A binder for the Rho termination factor N-terminal domain-containing protein of Alicyclobacillus sendaiensis faces a site of mixed chemistry. A helical stretch presents methionine and tryptophan beside acidic side chains, while nearby strands carry leucine, phenylalanine and an arginine. The problem is to cover the nonpolar surfaces without cutting the charged groups off from water or a partner.

The target sequence was: MRIFARQALRFDHPQKAEAPVFVRALDFSDVPDWVAESTMFKWAEEEGTVMRVDSKADEVKAENAAADPELKALRATAKELGIPGYTKMSKEQLTQAIEAAKAS

The starting design, a minibinder of 87 residues, was: PSEEELREVIEELRIIKALAEKYRKDGIRIAFRFNKKYTAVGVDLIDPEGESLRFVVVDVAASPIGRKIREPISEVLRERYGLPPLQ

Co-folded model of the target and the binder:
């Protein structure tokens, strides 16, 4: 199964029958099919931090996300402001956290 | 999940948060959040600099949910800091 992840993730097998699977941020990965049954994948897919890449349209969408300069800039700003957990945040979460930090 | 199932999970999270107070002097924190449907809980172990040391997602219906949270967190605490387990 091919996926694209916006964040580095660890997937554990539901029955611990396989070694954990790790994927890189802003990159494609080929993962075993059991990854789709993991609680982490269901969580990540729901919040949009991982997607299945089943078509050319999916591939183009993921490639655009990988080159997303807004996300990269938001992460850099959050790092400068010392916002905890910024590497795990979506664009929406980053925007809100940055605004909260600036409103002091 | 039923109202009773959620209440039991929230009580387990409260217990785990209380257990984690012993790591306060090490600057280590634990944070929880549910997904939109309240079918899973995310558990974040946070270092003194605010970085995630481990993020665990556990099904609300998991049994026993307390152990499924505490075991992976305790493993990281021992391996990376030599700290006692979350128990």

All structures and outcomes here were computed, and none was tested by experiment. Each round made one replacement in the baseline, the best design up to that point.

Round 1 made Val56Ala in the binder's third strand and gave a large predicted gain. Valine had no consistent contact with the target and alanine only grazed its Met40, but the binder settled into a different position. Binder Lys37 gained a salt bridge to target Glu46, binder Asp44 a hydrogen bond to target Gln7, and binder Leu53 a contact with target Ala8. Meanwhile the binder's Arg33 and Ala40 drew away from target Trp43, and its Asn35 lost a hydrogen bond to target Glu46.

Binder Arg54, previously paired with target Asp12 but close to the like charge of target Arg10, now made backbone hydrogen bonds with the target's Ala8 and Arg10. The smaller side chain probably acted indirectly, by allowing this new seating. Val56Ala entered the baseline.

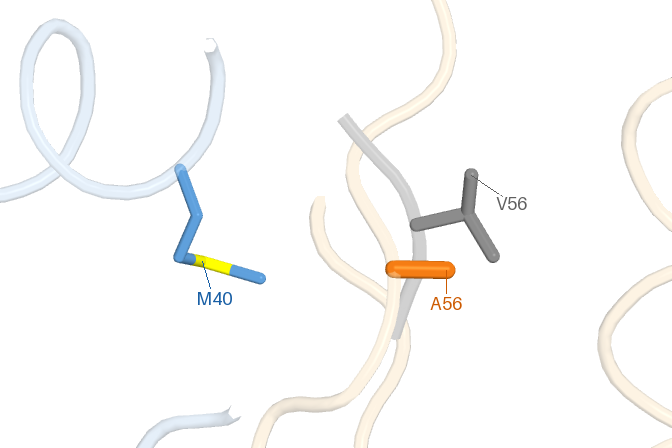
Val56Ala is shown near target Met40, with the old side chain gray, the new one orange and the target blue. Throughout, dashed lines are the polar contacts of just the one model drawn; the text goes by what most predictions agree on, which may be fewer bonds.

In round 2, Phe55Tyr, on the same strand, scored far below the baseline. Phenylalanine, which had started against the target's Met40 and Trp43, by now lay against its Arg10. Tyrosine kept that contact and added a hydrogen bond to the same residue involving the backbone, while binder Ser52 gained one to target Gln7. These contacts did not explain the loss.

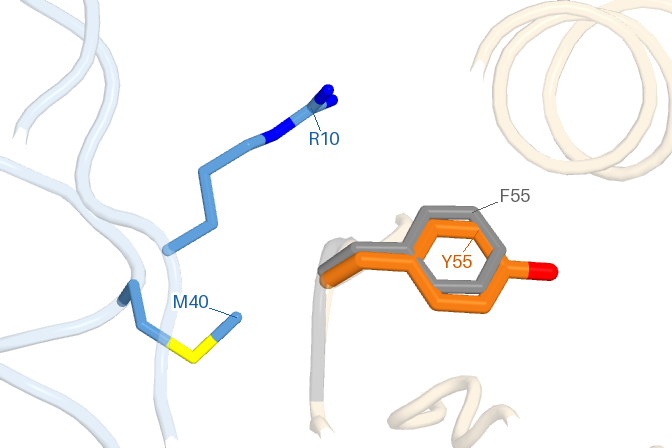
Phe55Tyr is shown with target Arg10 and Met40.

Round 3 placed Asn35Tyr in a binder loop, for a large predicted loss. Asparagine had rested against target Trp43, whereas the variant could not be placed reliably on the target. The ring may have been too bulky for this position.

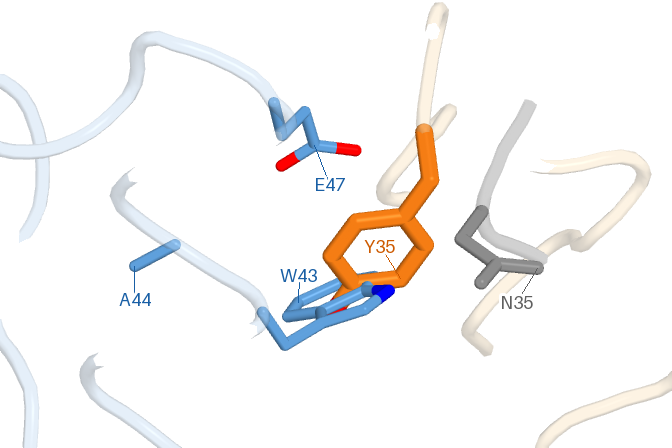
Asn35Tyr is overlaid on the earlier pose beside target Trp43, Ala44 and Glu47.

Leu53Phe, in the third strand, scored about level with the baseline in round 4. Leucine had nestled among the target's Ala8, Leu9 and Phe22, and phenylalanine covered the same patch while also reaching target Arg10. Binder Ser52 gained a hydrogen bond to target Gln7, but binder Arg54 left that residue and the salt bridge from binder Lys37 was lost. The patch apparently accepted a larger nonpolar group without rewarding it, and leucine stayed.

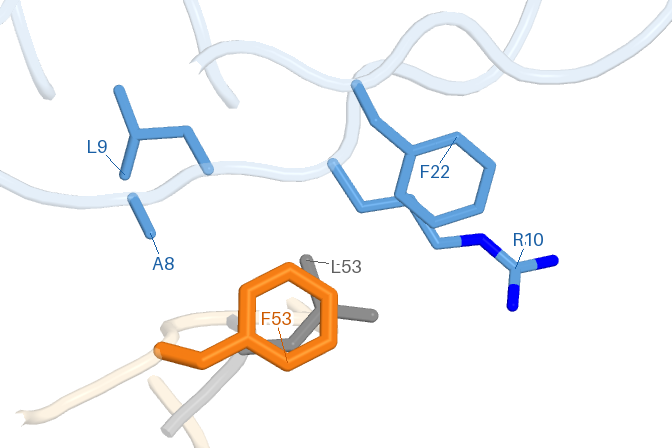
Leu53Phe is shown among target Ala8, Leu9, Arg10 and Phe22.

Round 5 tried Ala56Leu, which was expected to hurt badly. Alanine had only brushed target Met40, and with leucine no dependable complex emerged. Since alanine outscored both valine and leucine, this strand position seemed to need a small side chain.

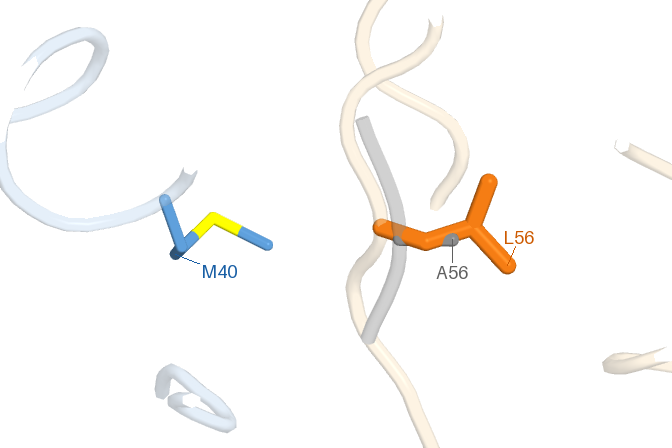
Ala56Leu is overlaid on the earlier pose near target Met40.

With Leu53Arg, round 6 produced a large predicted loss. Leucine had covered the target's Ala8, Leu9 and Phe22, but the arginine variant had no trustworthy placement. A charged group was probably a poor match for this nonpolar patch, especially with target Arg10 next door.

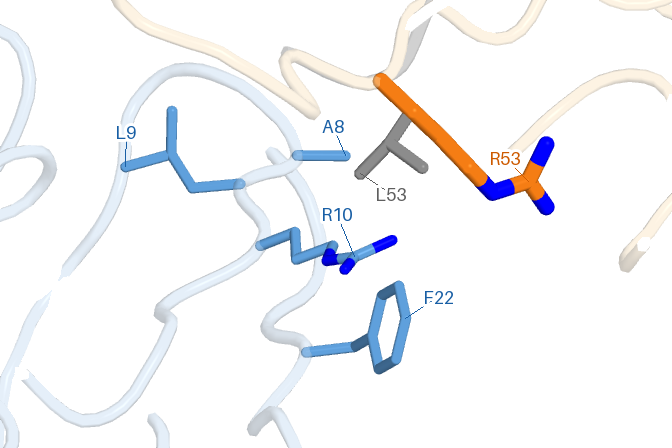
Leu53Arg is overlaid on the earlier pose among target Ala8, Leu9, Arg10 and Phe22.

Round 7 put Gly42Ile into the binder's second strand, leaving the prediction essentially unchanged. Isoleucine lay against target Trp43, which glycine had scarcely reached, and binder Arg80 gained contact with target Phe22. However, binder Asn35 left the tryptophan and binder Asp44 lost its hydrogen bond to target Gln7. The changes may have cancelled, and glycine was retained.

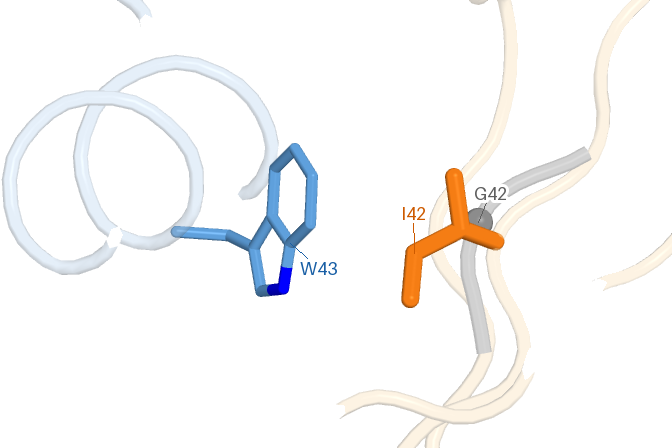
Gly42Ile is shown beside target Trp43.

In round 8, Glu79Arg reversed a charge in the binder's second helix and was expected neither to help nor to hurt. Glutamate had made only glancing contact with target Arg10, and arginine found no lasting partner. The position appeared peripheral in this baseline, which was kept.

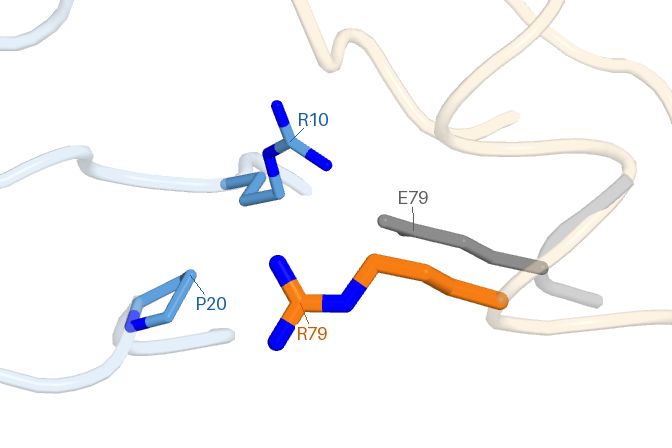
Glu79Arg is shown with target Arg10 and Pro20.

Arg54Tyr, in round 9, scored far below the baseline. This third-strand arginine had lain against the target's Gln7, Leu9, Met40 and Trp43 while pairing its backbone with the target's Ala8 and Arg10. The variant's position on the target was uncertain. Tyrosine has the same backbone groups, so the loss more likely came from exchanging a long, flexible, charged side chain for a rigid ring.

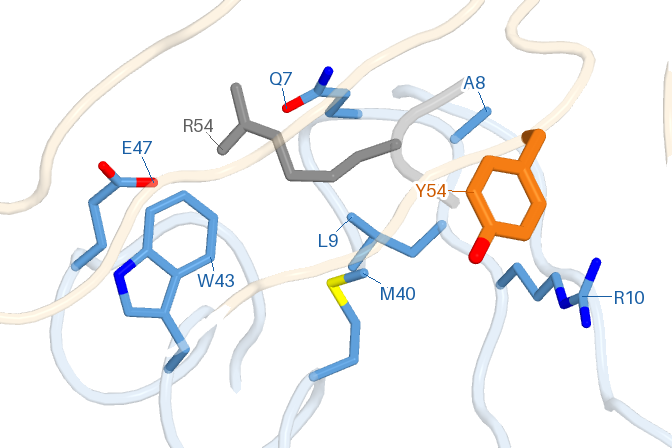
Arg54Tyr is overlaid on the earlier pose among target residues including Leu9, Arg10, Met40 and Trp43.

Round 10 made Leu53Val and brought a predicted loss. Valine still met the target's Ala8 and Leu9 but no longer its Phe22. Shorter reach was a plausible cause, although valine also differs from leucine in branching right next to the backbone.

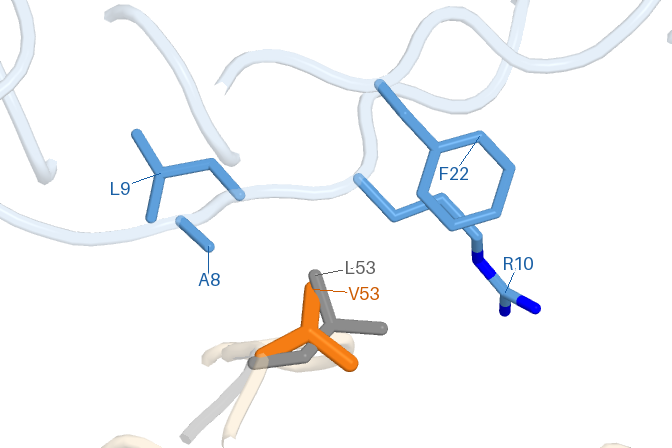
Leu53Val is shown with target Ala8, Leu9, Arg10 and Phe22.

In round 11, Val57Ile in the third strand scored on a par with the baseline. Valine had touched the target's Thr39, Met40 and Trp43, whereas isoleucine held no persistent contact. Binder Arg33 took over from binder Arg54 against target Trp43, and the binder's Ala56 and Ser52 engaged the target's Met40 and Gln7 respectively, though binder Lys37 lost its salt bridge. The new contacts may have made up for the old, and the replacement was not adopted.

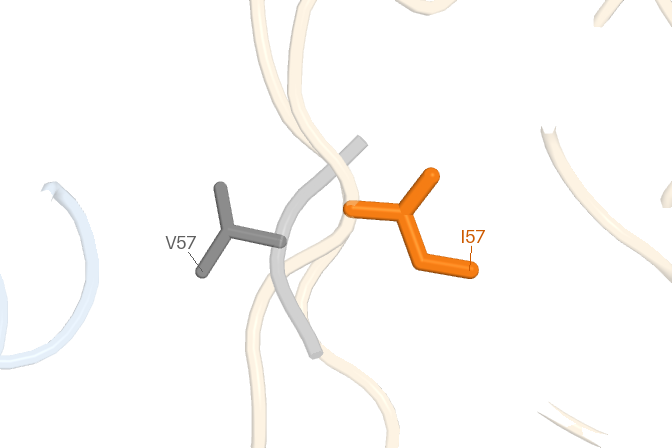
Val57Ile is shown with the old binder overlaid on the new pose and no target residue near enough to draw.

Round 12 introduced Asn35Trp, which was expected to hurt severely. Asparagine had touched target Trp43, but with tryptophan in the loop no convincing arrangement of the two proteins was found. Aromatic rings can stack favorably only when geometry allows, and as with tyrosine, it apparently did not.

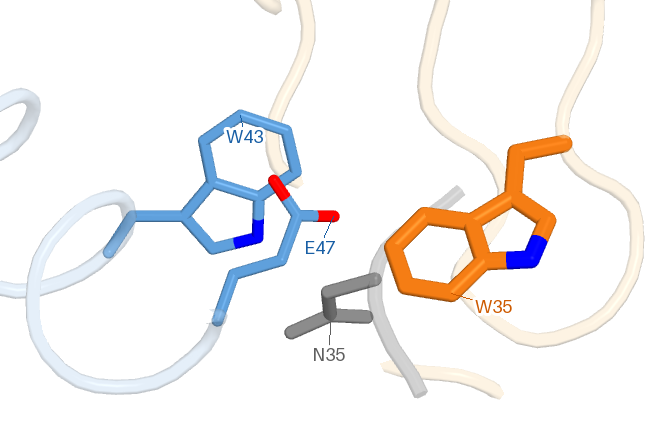
Asn35Trp is overlaid on the earlier pose beside target Trp43 and Glu47.

Ala40Leu, in the second strand, scored above the baseline in round 13. Alanine had only skimmed target Trp43, while leucine settled against both that ring and target Thr39. Binder Lys37 lost its salt bridge to target Glu46, and binder Arg54 its contact with target Gln7. Covering more nonpolar surface on the target helix probably outweighed these costs. Ala40Leu joined Val56Ala in the baseline.

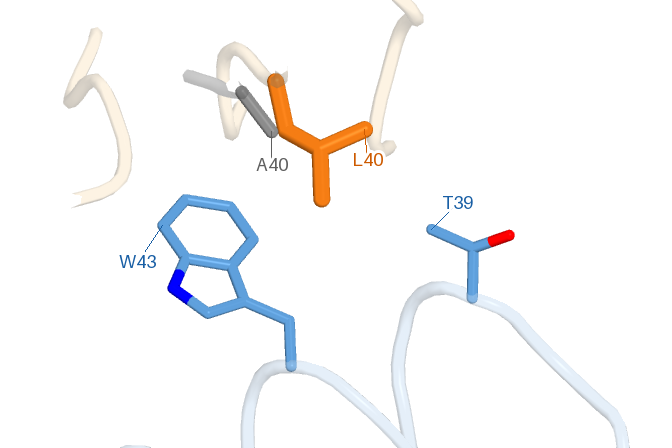
Ala40Leu is shown with target Thr39 and Trp43.

Round 14 tested Leu53Ile and gave a large predicted loss. In this baseline leucine touched the target's Ala8, Leu9, Arg10 and Phe22. Isoleucine kept all but Arg10, and the binder shifted. Reaching target Phe22 was therefore not enough. Valine and isoleucine both branch at the beta carbon, unlike leucine and phenylalanine, which suggested that shape mattered here alongside nonpolar character.

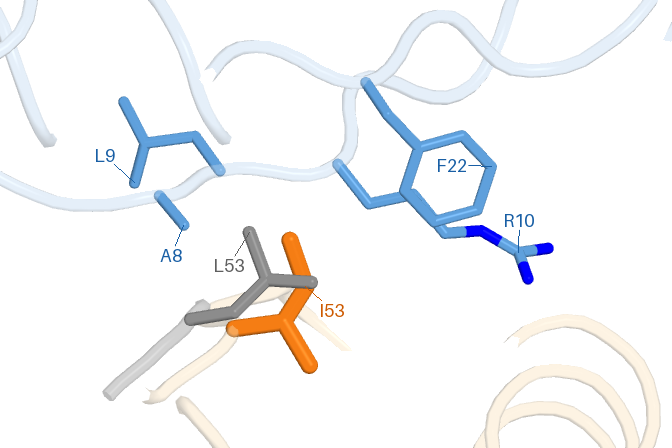
Leu53Ile is shown among target Ala8, Leu9, Arg10 and Phe22, with the old binder overlaid on the new pose.

In round 15, Asn35Leu scored far below the baseline. Asparagine had still rested on target Trp43, and the variant again lacked a reliable placement. Leucine is much closer to asparagine in size than the aromatic residues are, so bulk alone was an unlikely explanation for the losses here. The loop may have depended on asparagine's polar amide or its backbone preferences.

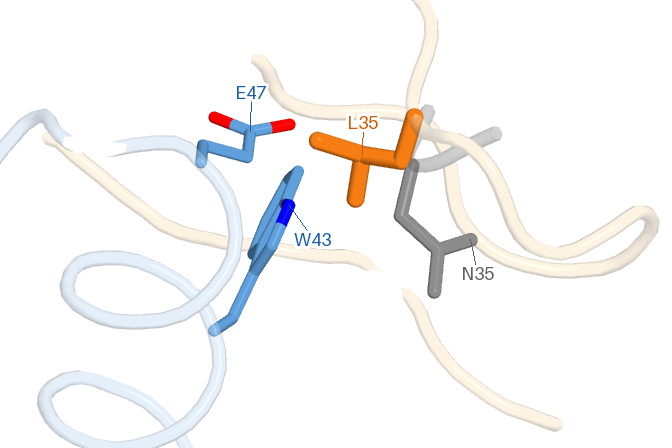
Asn35Leu is overlaid on the earlier pose near target Trp43 and Glu47.

Round 16 made Arg80Gln in the second helix, and the predicted loss was large. Arginine had only just reached target Phe22, yet the glutamine variant yielded no credible complex. So slight a contact did not account for the result.

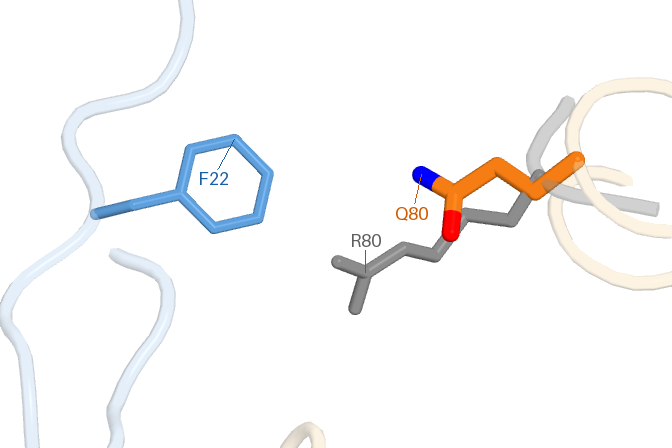
Arg80Gln is overlaid on the earlier pose beside target Phe22.

Val76Ile, in the same helix, made no appreciable difference to the prediction in round 17. Both side chains merely grazed target Arg10, so the added carbon seemed to find nothing more to cover. Valine was kept.

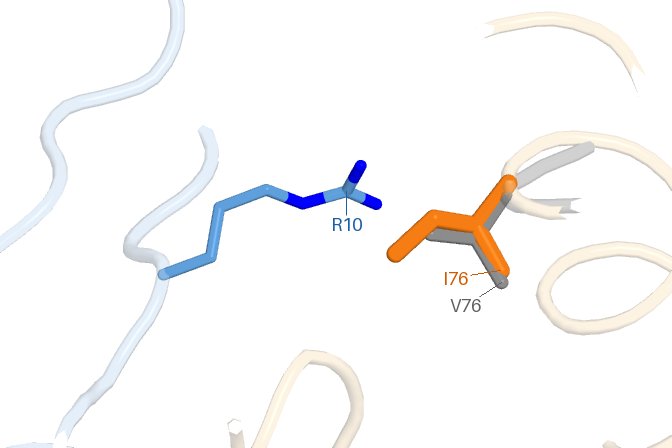
Val76Ile is shown near target Arg10.

The best design overall was Val56Ala+Ala40Leu, which scored far above the starting design and had a confidently predicted interface. Its sequence was: PSEEELREVIEELRIIKALAEKYRKDGIRIAFRFNKKYTLVGVDLIDPEGESLRFAVVDVAASPIGRKIREPISEVLRERYGLPPLQ

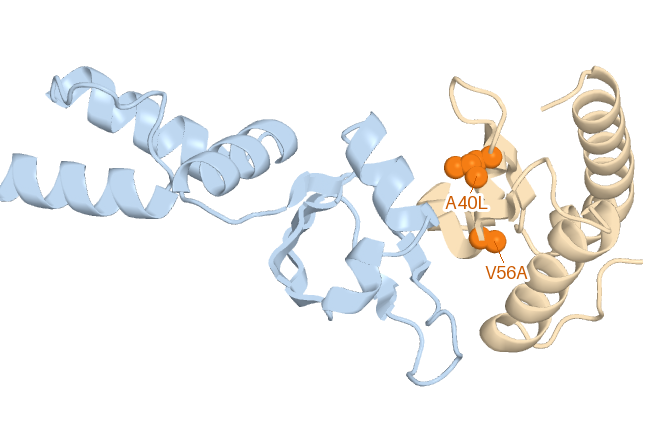
The whole final complex is shown with the target pale blue, the binder pale orange and the side chains of Val56Ala+Ala40Leu as orange spheres.

The predictions favored a binder whose third strand spanned both parts of the site. Binder Arg54 paired its backbone with the target's Ala8 and Arg10 and lay against its Leu9, Met40 and Trp43. Beside it, position 53 needed a nonpolar side chain without beta branching, leucine or phenylalanine, over the target's Ala8, Leu9 and Phe22. Position 55 did better with phenylalanine than tyrosine against target Arg10, and position 56 did best with a small alanine.

Against the target helix, the predictions favored leucine at binder position 40, covering target Thr39 and Trp43, and asparagine at position 35. Binder Val57 added contact with target Met40 and Trp43, although isoleucine scored as well. Around this core, the binder's Arg33 and Glu79 formed salt bridges with the target's Glu47 and Arg10 respectively, and binder Asp44 hydrogen-bonded to target Gln7, but no round showed these links to be essential. The binder changes to avoid, by prediction, were larger side chains at 56, arginine or beta branching at 53, tyrosine at 54 or 55, aromatic residues or leucine at 35, and glutamine in place of Arg80.